A histidine close to the end of the target chain is the most distinctive feature of this site. Its aromatic ring can stack against flat side chains, yet it is polar enough to tolerate water. Strands bearing valine, alanine and leucine surround it, and charged loops lie at the edges. The target is a DUF4352 domain-containing protein from Raineyella antarctica, and the sequence shown may be only one domain of it. The binder is a minibinder of 91 residues. Every structure here was modelled, and whether a change helped, hurt or did nothing for binding was likewise judged by computation, not measured.

Target sequence: MAAVLVGAAALGAALFTTQQPPDRSPLPSPTPTVTASPEVLVPFRALVDYVSSEGSGRFAATGHGRIGGTTVVDLELTARTGRQTYTLVAYDQRGGRHTAEPMDASTPSPASGTIVAGQTVRGRVGFNAPPGPLVVALVNDRGEDVAALHIP
Starting binder sequence: MIELEEVFREDAGFSSSYIRFFKRFLRRSRPRKGSRIRFAATDDGRIVVFEFEYLDDDDDDELVFVVRSSIRNEDDEVLRSAEREARLRRR

Co-folded model of the target and the binder:
Amino acid sequence: MAAVLVGAAALGAALFTTQQPPDRSPLPSPTPTVTASPEVLVPFRALVDYVSSEGSGRFAATGHGRIGGTTVVDLELTARTGRQTYTLVAYDQRGGRHTAEPMDASTPSPASGTIVAGQTVRGRVGFNAPPGPLVVALVNDRGEDVAALHIP
Amino acid sequence: MIELEEVFREDAGFSSSYIRFFKRFLRRSRPRKGSRIRFAATDDGRIVVFEFEYLDDDDDDELVFVVRSSIRNEDDEVLRSAEREARLRRR
């Protein structure tokens, strides 16, 4: 459990000294060693509330992993007000830009589309990027980066 | 006004390699004047959030932002925050 979350330790002093009461997130993960499905991602949580020219909402990631040369991310995008056009793009450490490929049949697609207030899209996307951390950006139909998440 | 890398180092404690990574991202991400991008990273149950608001400046050599940073817990409570005006050379 800790190994991938410890990847955030490379951020150094991201923890500016304040610690919360015990983490009430799920109990320790089950033992991972038995014939694990290759589709099981490392749990983690990154989220941001965004405000854009189109509206407001939340962009979140809840899992990531590496499957066969593809970085895979479980994502959630919610529109609270207005609407939000989106195309998901990852930037790698060398500046390479990778457009998301949907890895499930969700409707709307997790990789690109349009949602309106009250809608949430959840899904799995892949980026054919080199191994290593990514910045996954929500890009609107005007080419603006609206929000981004660091994927360790 | 300070260098953007100083914001990353002082407010978030990012390593030099992460600072270089995020500077590259921001140089490529050119939102319209006055638009905002919000960026989150997670470290040991804490969420570091930056909001970069692109300012119009007349200097072709620099990007200028208002940078709003916050450190939040898993319940999205703000533990600490700051707002700075920062610059990034276009190189």

That histidine is His150 of the target. In the starting model, the binder met it with Tyr18, Phe21 and Phe22 from its second helix, and with Phe39 and Ala41 from its first strand. The same strand paired backbone to backbone with target residues Ala148 and His150. Phe25 of the helix covered target residues Tyr91, Val135 and Ala148. At the rim, binder Arg32 formed a salt bridge with target Glu144, and binder Ser29 hydrogen-bonded to target Asp145.

## Candidate 1: Arg24 to Glu

Consider Arg24 to Glu on the binder's second helix, a change predicted to leave binding about where it was. The parent was kept. Arg24 had rested against target residues Arg94 and Gly95, whereas Glu24 held no steady contact and the modelled pose shifted. Arg24 and Arg94 carry the same charge, so the lost contact was perhaps worth little.

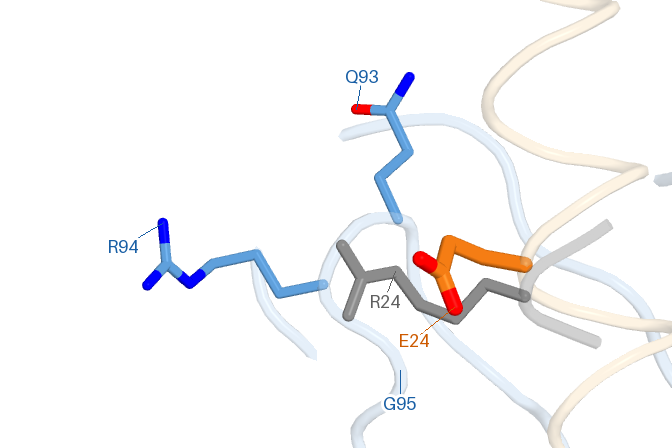
Close-up of binder Arg24 to Glu, with the old side chain in gray, the new one in orange and target residues Gln93, Arg94 and Gly95 in blue. Dashes in these pictures mark polar contacts in a single prediction; the description keeps to bonds found in a majority of the models.

## Candidate 2: Gly13 to Phe

Bearing the Gly13 to Phe substitution, the binder was predicted to bind the target with roughly unchanged strength, and the parent stayed in place. Position 13 lies in a binder loop and had no steady target contact before or after. The pose moved a little: binder Phe21 gained target Tyr91 and binder Phe39 gained target Leu149, while binder Arg32 lost its packing on target Glu144. These small trades may have cancelled out.

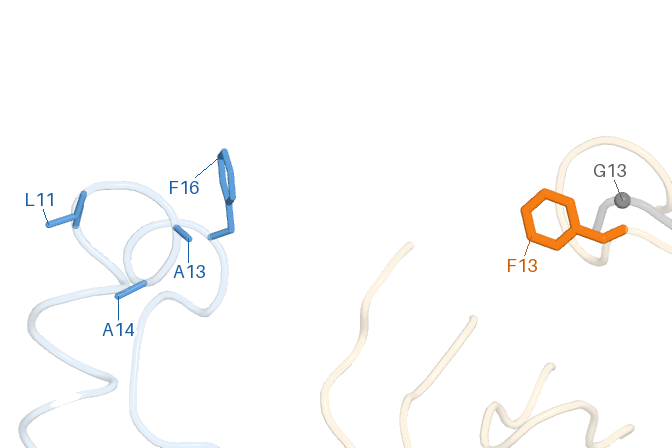
Close-up of binder Gly13 to Phe, with target residues Leu11, Ala13, Ala14 and Phe16 drawn.

## Candidate 3: Glu74 to Asp

The interaction made by the Glu74 to Asp variant was predicted to keep about the strength of the parent, which was not replaced. Glu74 sat in a loop without a lasting target contact, and Asp74 only grazed target Arg45. The change kept the negative charge and merely shortened the side chain, which probably explains why so little followed.

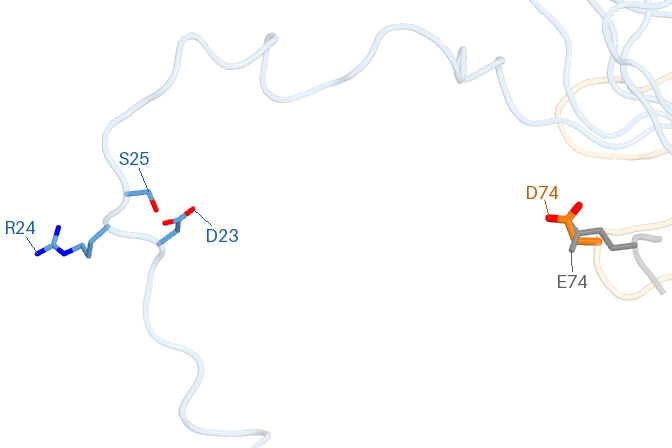
Close-up of binder Glu74 to Asp, with target residues Asp23, Arg24 and Ser25 drawn.

## Candidate 4: Ala12 to Gly, Ala40 to Thr, Asp76 to Gln

The binder with Ala12 to Gly, Ala40 to Thr and Asp76 to Gln together was predicted to underperform the parent by a wide margin, so none of the three was carried forward. Ala12, in the first helix, had no steady target contact. Ala40 lay in the pairing strand, its backbone bonded to those of target Ala148 and His150. Asp76 formed a salt bridge with target Arg58 but also sat near the like-charged target Asp49. No reliable pose emerged for the variant, so its new contacts cannot be read. Glutamine has no charge with which to keep the salt bridge, but the three changes came together and the blame cannot be divided.

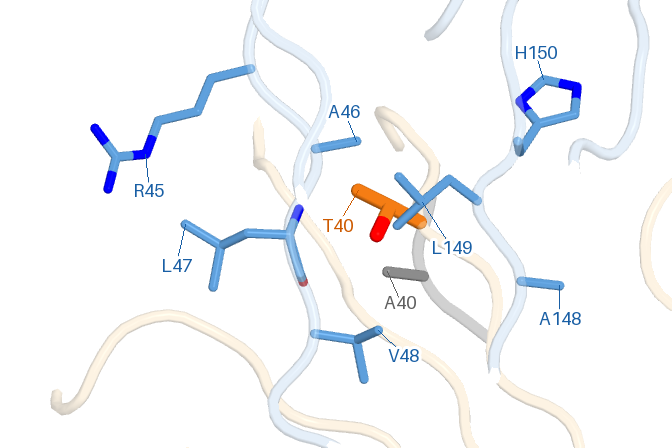
Close-up of binder Ala40 to Thr, laid onto the earlier design's pose, with target residues Arg45, Ala46, Leu47, Val48, Ala148, Leu149 and His150 drawn.

## Candidate 5: Gly13 to Ser, Phe39 to Asn, Val49 to Ile

The binder with Gly13 to Ser, Phe39 to Asn and Val49 to Ile should bind the target less avidly than the parent, according to the prediction, and the parent was retained. Gly13 touched nothing steadily, and Val49 on the second strand only brushed target Leu47 and Val48. Phe39 had the most to lose, since its ring covered target residues Val135, Ala148 and His150. Asparagine is smaller and polar, a likely poor match for that greasy patch. Still, the model placed the variant without confidence, and the three changes were not separated.

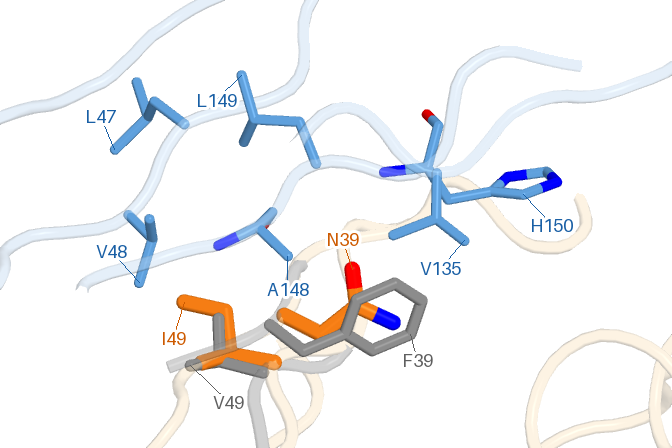
Close-up of binder Phe39 to Asn and Val49 to Ile, with target residues Leu47, Val48, Val135, Ala148, Leu149 and His150 drawn.

## Candidate 6: Arg36 to Glu

The Arg36 to Glu variant's engagement with the target likely faded, by the computed verdict, and the change was dropped. Arg36, on the first strand, had made only light contact with target residues Val51, Asp145 and Val146. The variant's pose was too uncertain to show what Glu36 did instead. One plausible reason is charge: arginine is opposite in sign to nearby Asp145, and glutamate would be repelled by it.

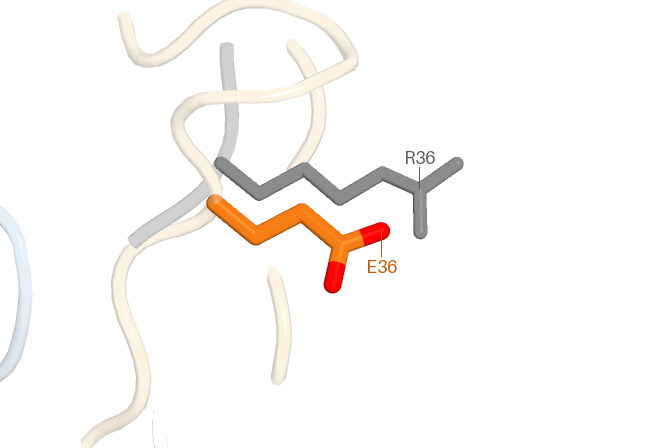
Close-up of binder Arg36 to Glu, with no target residue close enough to be drawn.

## Candidate 7: Phe39 to Arg

Consider Phe39 to Arg, made alone at the strand position described above. It was predicted to worsen binding severely, and the parent stood. Phe39 had packed on target residues Val135, Ala148 and His150, and no dependable pose was found with arginine there. A charged side chain probably pays a high price for leaving water to sit against valine and alanine.

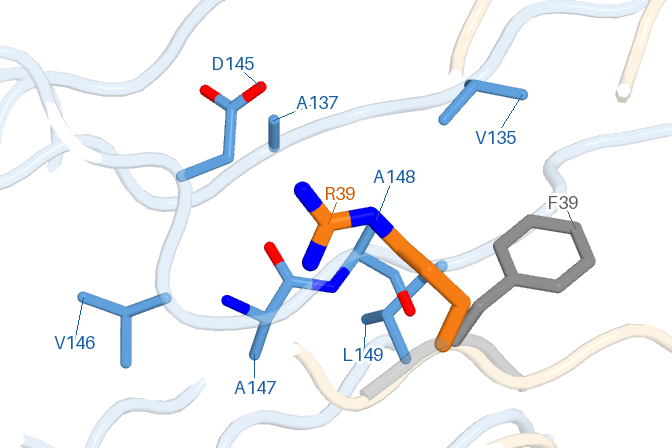
Close-up of binder Phe39 to Arg, laid onto the earlier design's pose, with target residues Val135, Ala137, Asp145, Val146, Ala147, Ala148 and Leu149 drawn.

## Candidate 8: Phe21 to His

Bearing the Phe21 to His substitution, the binder was predicted to bind the target more strongly, and it became the new parent. Phe21, on the second helix, had packed on target residues Asp92, Gln93, Pro133, Leu134, Val135 and His150. His21 gave up Pro133 and His150, kept the other four, and added hydrogen bonds to the backbone of target Tyr91 and Asp92. Nearby, binder Phe25 gained target Ala137 and Asp145, while binder Arg32 lost its packing on Glu144. Histidine probably suited this mixed surface because it is both aromatic and polar.

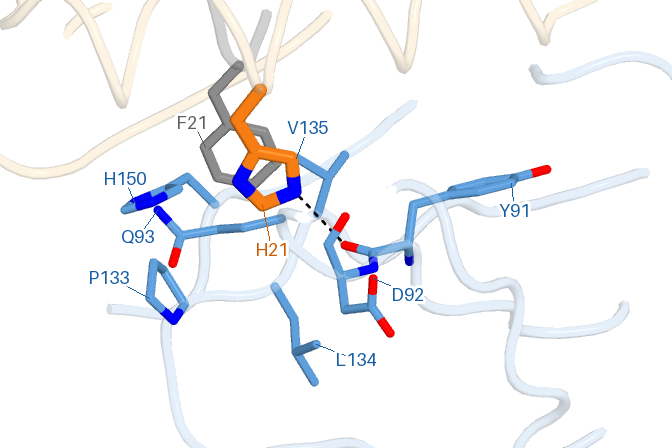
Close-up of binder Phe21 to His, with target residues Tyr91, Asp92, Gln93, Pro133, Leu134, Val135 and His150 drawn.

## Candidate 9: Ile37 to Arg

The interaction made by the Ile37 to Arg variant was predicted to lose a great deal of strength against the His21 parent, which remained. Ile37, on the first strand, had packed on target residues Asp145 and Ala147. Arginine's charge might have been expected to attract Asp145, yet no trustworthy pose resulted. Perhaps a long, charged side chain could not replace a compact, greasy one here.

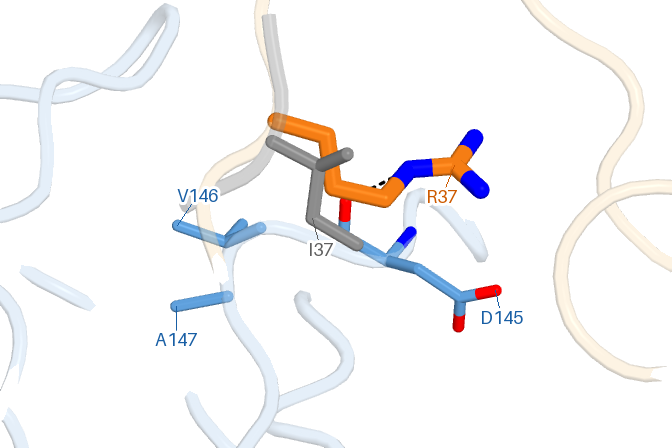
Close-up of binder Ile37 to Arg, with target residues Asp145, Val146 and Ala147 drawn.

## Candidate 10: Gly13 to Phe

The binder with Gly13 to Phe, now made on the His21 parent, was predicted to underperform it by a wide margin, and the change was not kept. On the starting design the same substitution had made little difference. Gly13 again had no steady target contact, and this time the pose was unreliable. The contacts do not explain why the two backgrounds differed.

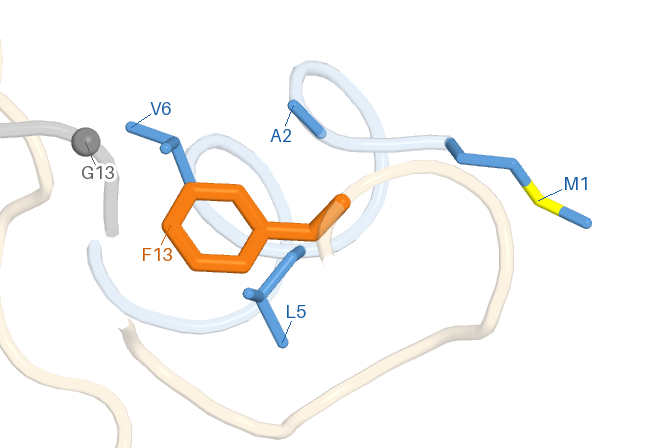
Close-up of binder Gly13 to Phe, laid onto the earlier design's pose, with target residues Met1, Ala2, Leu5 and Val6 drawn.

## Candidate 11: Phe25 to Glu

The binder with Phe25 to Glu should bind the target far less avidly than the parent, the prediction said, and the parent was unchanged. Phe25 had spread over target residues Tyr91, Val135, Ala137, Asp145 and Ala148 from the second helix. With glutamate the model lost a confident pose. The likely trouble was a negative charge placed against a mostly nonpolar surface and close to the like-charged Asp145.

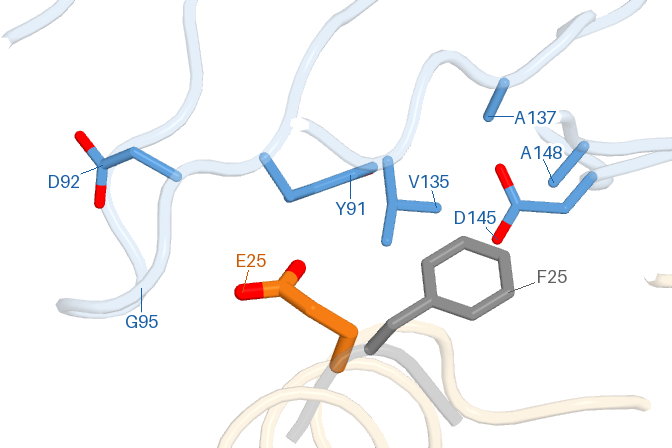
Close-up of binder Phe25 to Glu, laid onto the earlier design's pose, with target residues Tyr91, Asp92, Gly95, Val135, Ala137, Asp145 and Ala148 drawn.

## Candidate 12: Arg38 to Ser

The Arg38 to Ser variant's engagement with the target likely intensified, and by a large step in the computed comparison, so it became the parent. Arg38, on the first strand, had packed on target Val48, hydrogen-bonded to the backbone of target Asp49, and paired through its own backbone with target Ala148. Ser38 kept all three, added packing on target Tyr50 and extended the backbone pairing to target Val146. Binder Phe25 lost Ala137 and binder Ile37 lost Ala147, evidently a tolerable price. Serine may have suited the spot by staying polar without bringing a charge.

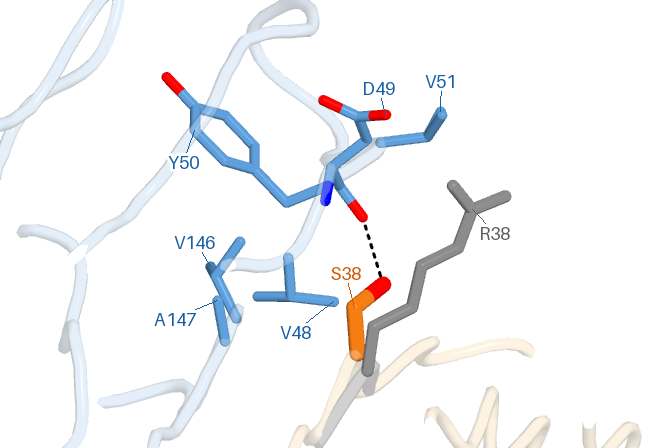
Close-up of binder Arg38 to Ser, with target residues Val48, Asp49, Tyr50, Val51, Val146 and Ala147 drawn.

## Candidate 13: Ser38 to Asp

Consider Ser38 to Asp, at the same position, which was predicted to worsen binding. Ser38 stayed in the parent. Asp38 kept the packing on target Val48 and Tyr50 and the backbone pairing with Val146 and Ala148, but its side-chain hydrogen bond moved from the backbone of Asp49 to that of Val51. Elsewhere, binder Tyr18 gained target Pro133 and binder Ile47 gained target Arg45, while binder Ile37 lost target Asp145. With contacts so similar, the added negative charge, near target Asp49, is the likeliest reason.

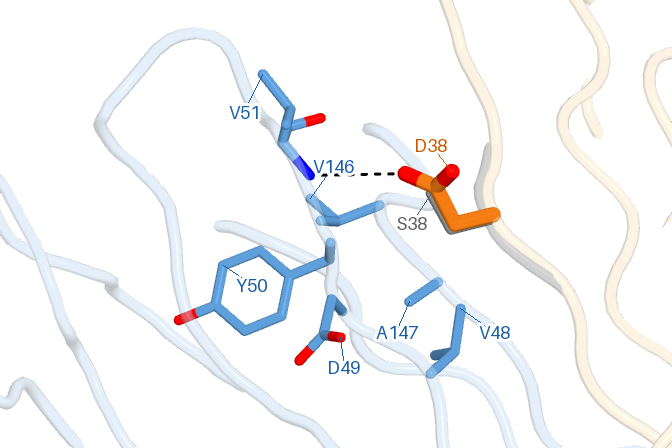
Close-up of binder Ser38 to Asp, with target residues Val48, Asp49, Tyr50, Val51, Val146 and Ala147 drawn.

## Candidate 14: Phe25 to Leu, Ser29 to Arg, Arg36 to Tyr

Bearing the Phe25 to Leu, Ser29 to Arg and Arg36 to Tyr substitutions, the binder was predicted to bind the target far less strongly, and all three were set aside. Leu25 lost target residues Tyr91, Val135 and Ala148 and packed only on Asp145. Arg29 gave up serine's hydrogen bond to Asp145 for one to the backbone of target Gly143. Tyr36 actually gained packing, on target Tyr50 and Val51. The pose shifted, and binder His21 lost Pro133 and Leu134. Leucine's smaller, non-aromatic side chain may have uncovered part of the patch, but no change was tested alone.

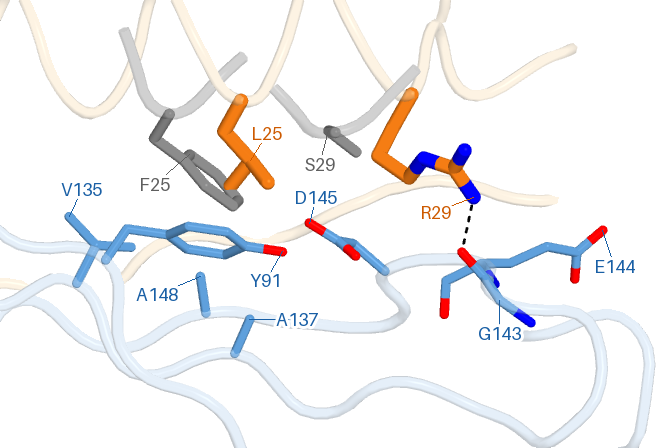
Close-up of binder Phe25 to Leu and Ser29 to Arg, with target residues Tyr91, Val135, Ala137, Gly143, Glu144, Asp145 and Ala148 drawn.

## Candidate 15: Tyr18 to Phe

The interaction made by the Tyr18 to Phe variant was predicted to lose strength against the parent, which kept its tyrosine. Both rings packed on target His150, and the only chemical difference was the missing hydroxyl. Around it, binder Phe22 lost target Val135 and His150, and binder Arg28 lost target Tyr91, against gains by Phe25 on Ala137 and Ile47 on Arg45. The lost neighboring contacts fit the outcome, though why one hydroxyl should matter so much is not clear from the model.

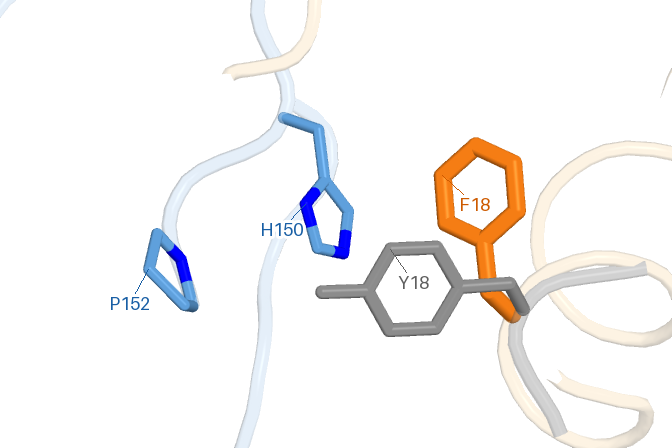
Close-up of binder Tyr18 to Phe, with target residues His150 and Pro152 drawn.

## Candidate 16: Ser38 to Ala

The binder with Ser38 to Ala was predicted to underperform the parent by a wide margin, and serine was retained. Ala38 still packed on target Val48 and kept the backbone pairing with Val146 and Ala148. It lost the packing on target Tyr50 and the hydrogen bond to the backbone of Asp49, and binder Arg28 let go of target Tyr91. Alanine has no polar group to offer, which probably accounts for much of the drop.

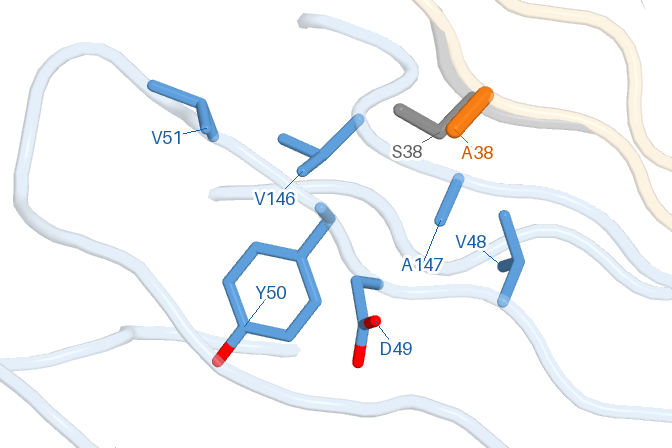
Close-up of binder Ser38 to Ala, with target residues Val48, Asp49, Tyr50, Val51, Val146 and Ala147 drawn.

## Candidate 17: Ser35 to Gln, Thr42 to Val, Ile47 to Leu

The binder with Ser35 to Gln, Thr42 to Val and Ile47 to Leu should bind the target more avidly than the parent, by prediction, and all three changes were carried forward. Ser35 had only skimmed target Glu144. Gln35 packed on it and hydrogen-bonded to the backbone of target Asp145. Thr42 had hydrogen-bonded to the backbone of target Arg45, and Val42 exchanged that for packing on target Phe44 and Ala46. Binder Leu47 made only glancing contact, as Ile47 had. Longer reach at 35 and a greasier side chain at 42 may both have helped, but their shares are unknown.

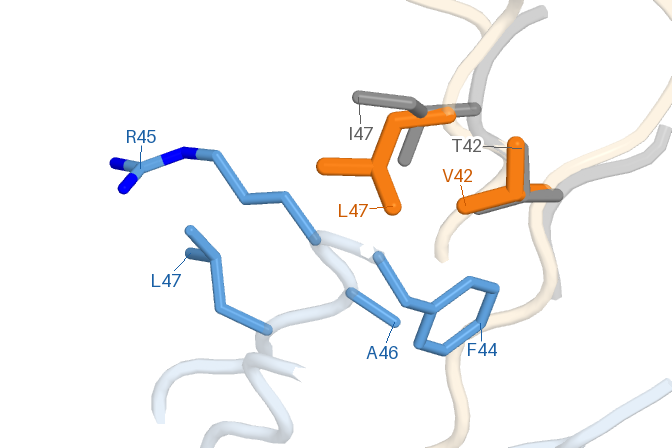
Close-up of binder Thr42 to Val and Ile47 to Leu, with target residues Phe44, Arg45, Ala46 and Leu47 drawn.

## Candidate 18: Ser38 to Tyr

The Ser38 to Tyr variant's engagement with the target likely remained steady, with no clear predicted difference from the parent, so serine stayed. Tyr38 lost the hydrogen bond to the backbone of Asp49, but packed on target residues Val51 and Ala147 as well as Val48 and Tyr50. The backbone pairing held, while binder Ala40 lost target Val48. The larger aromatic surface probably made up for the missing hydrogen bond.

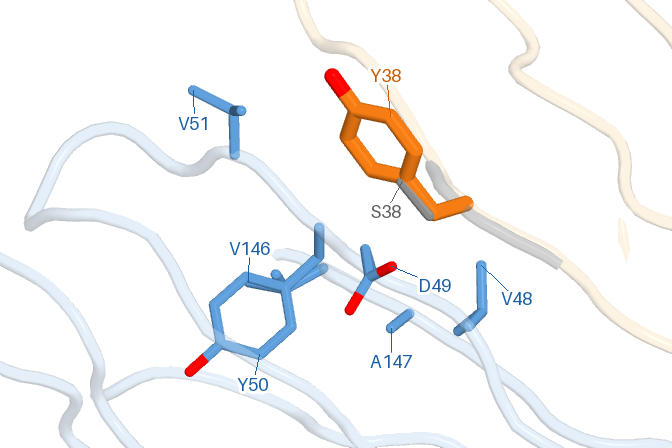
Close-up of binder Ser38 to Tyr, with target residues Val48, Asp49, Tyr50, Val51, Val146 and Ala147 drawn.

## The resulting design and what the site wants

The best design overall was the parent left standing after the last candidate. It carried His21, Gln35, Ser38, Val42 and Leu47, and was predicted to bind far better than the starting design.

Final binder sequence: MIELEEVFREDAGFSSSYIRHFKRFLRRSRPRKGQRISFAAVDDGRLVVFEFEYLDDDDDDELVFVVRSSIRNEDDEVLRSAEREARLRRR

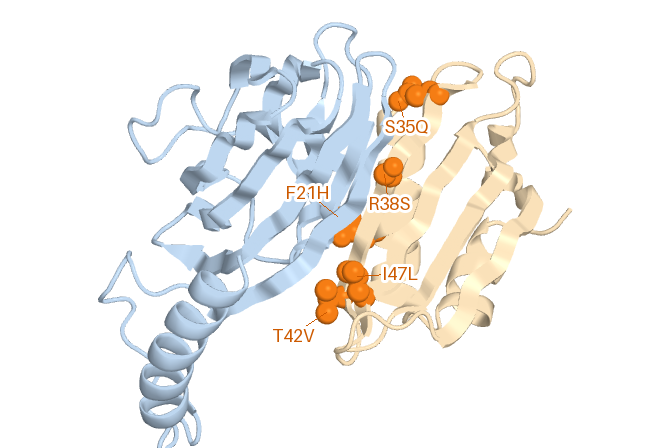
The whole final complex, with the target in pale blue, the binder in pale orange and the side chains that differ from the start as orange spheres.

The predictions favored a binder that covers the target's greasy strands with aromatic side chains and pairs one of its own strands alongside. Phe39 and Phe25 carried much of that cover over Val135 and Ala148. Arginine at 39 and glutamate at 25 were each predicted to be very costly, while asparagine at 39 and leucine at 25 also fared badly, though only alongside other changes. Ile37 is best left greasy, and Tyr18 is best left as tyrosine against His150.

Position 21 favored histidine, which combines a ring with hydrogen bonds to the backbone of Tyr91 and Asp92. Position 38 favored an uncharged side chain with some polarity: serine and tyrosine came out about level, while arginine, aspartate and alanine all trailed serine. Near Asp145, glutamate at position 36 was unfavorable. Glutamine at 35 and valine at 42 look promising, but they were tested only together, with leucine at 47.

Positions 24 and 74 appeared tolerant in the single changes tried on the starting design. Position 13 deserves more caution, because phenylalanine there was harmless in one background and very damaging in another. The main things to avoid are charges set against the greasy strands and the loss of polar contact at 38 without new packing to replace it.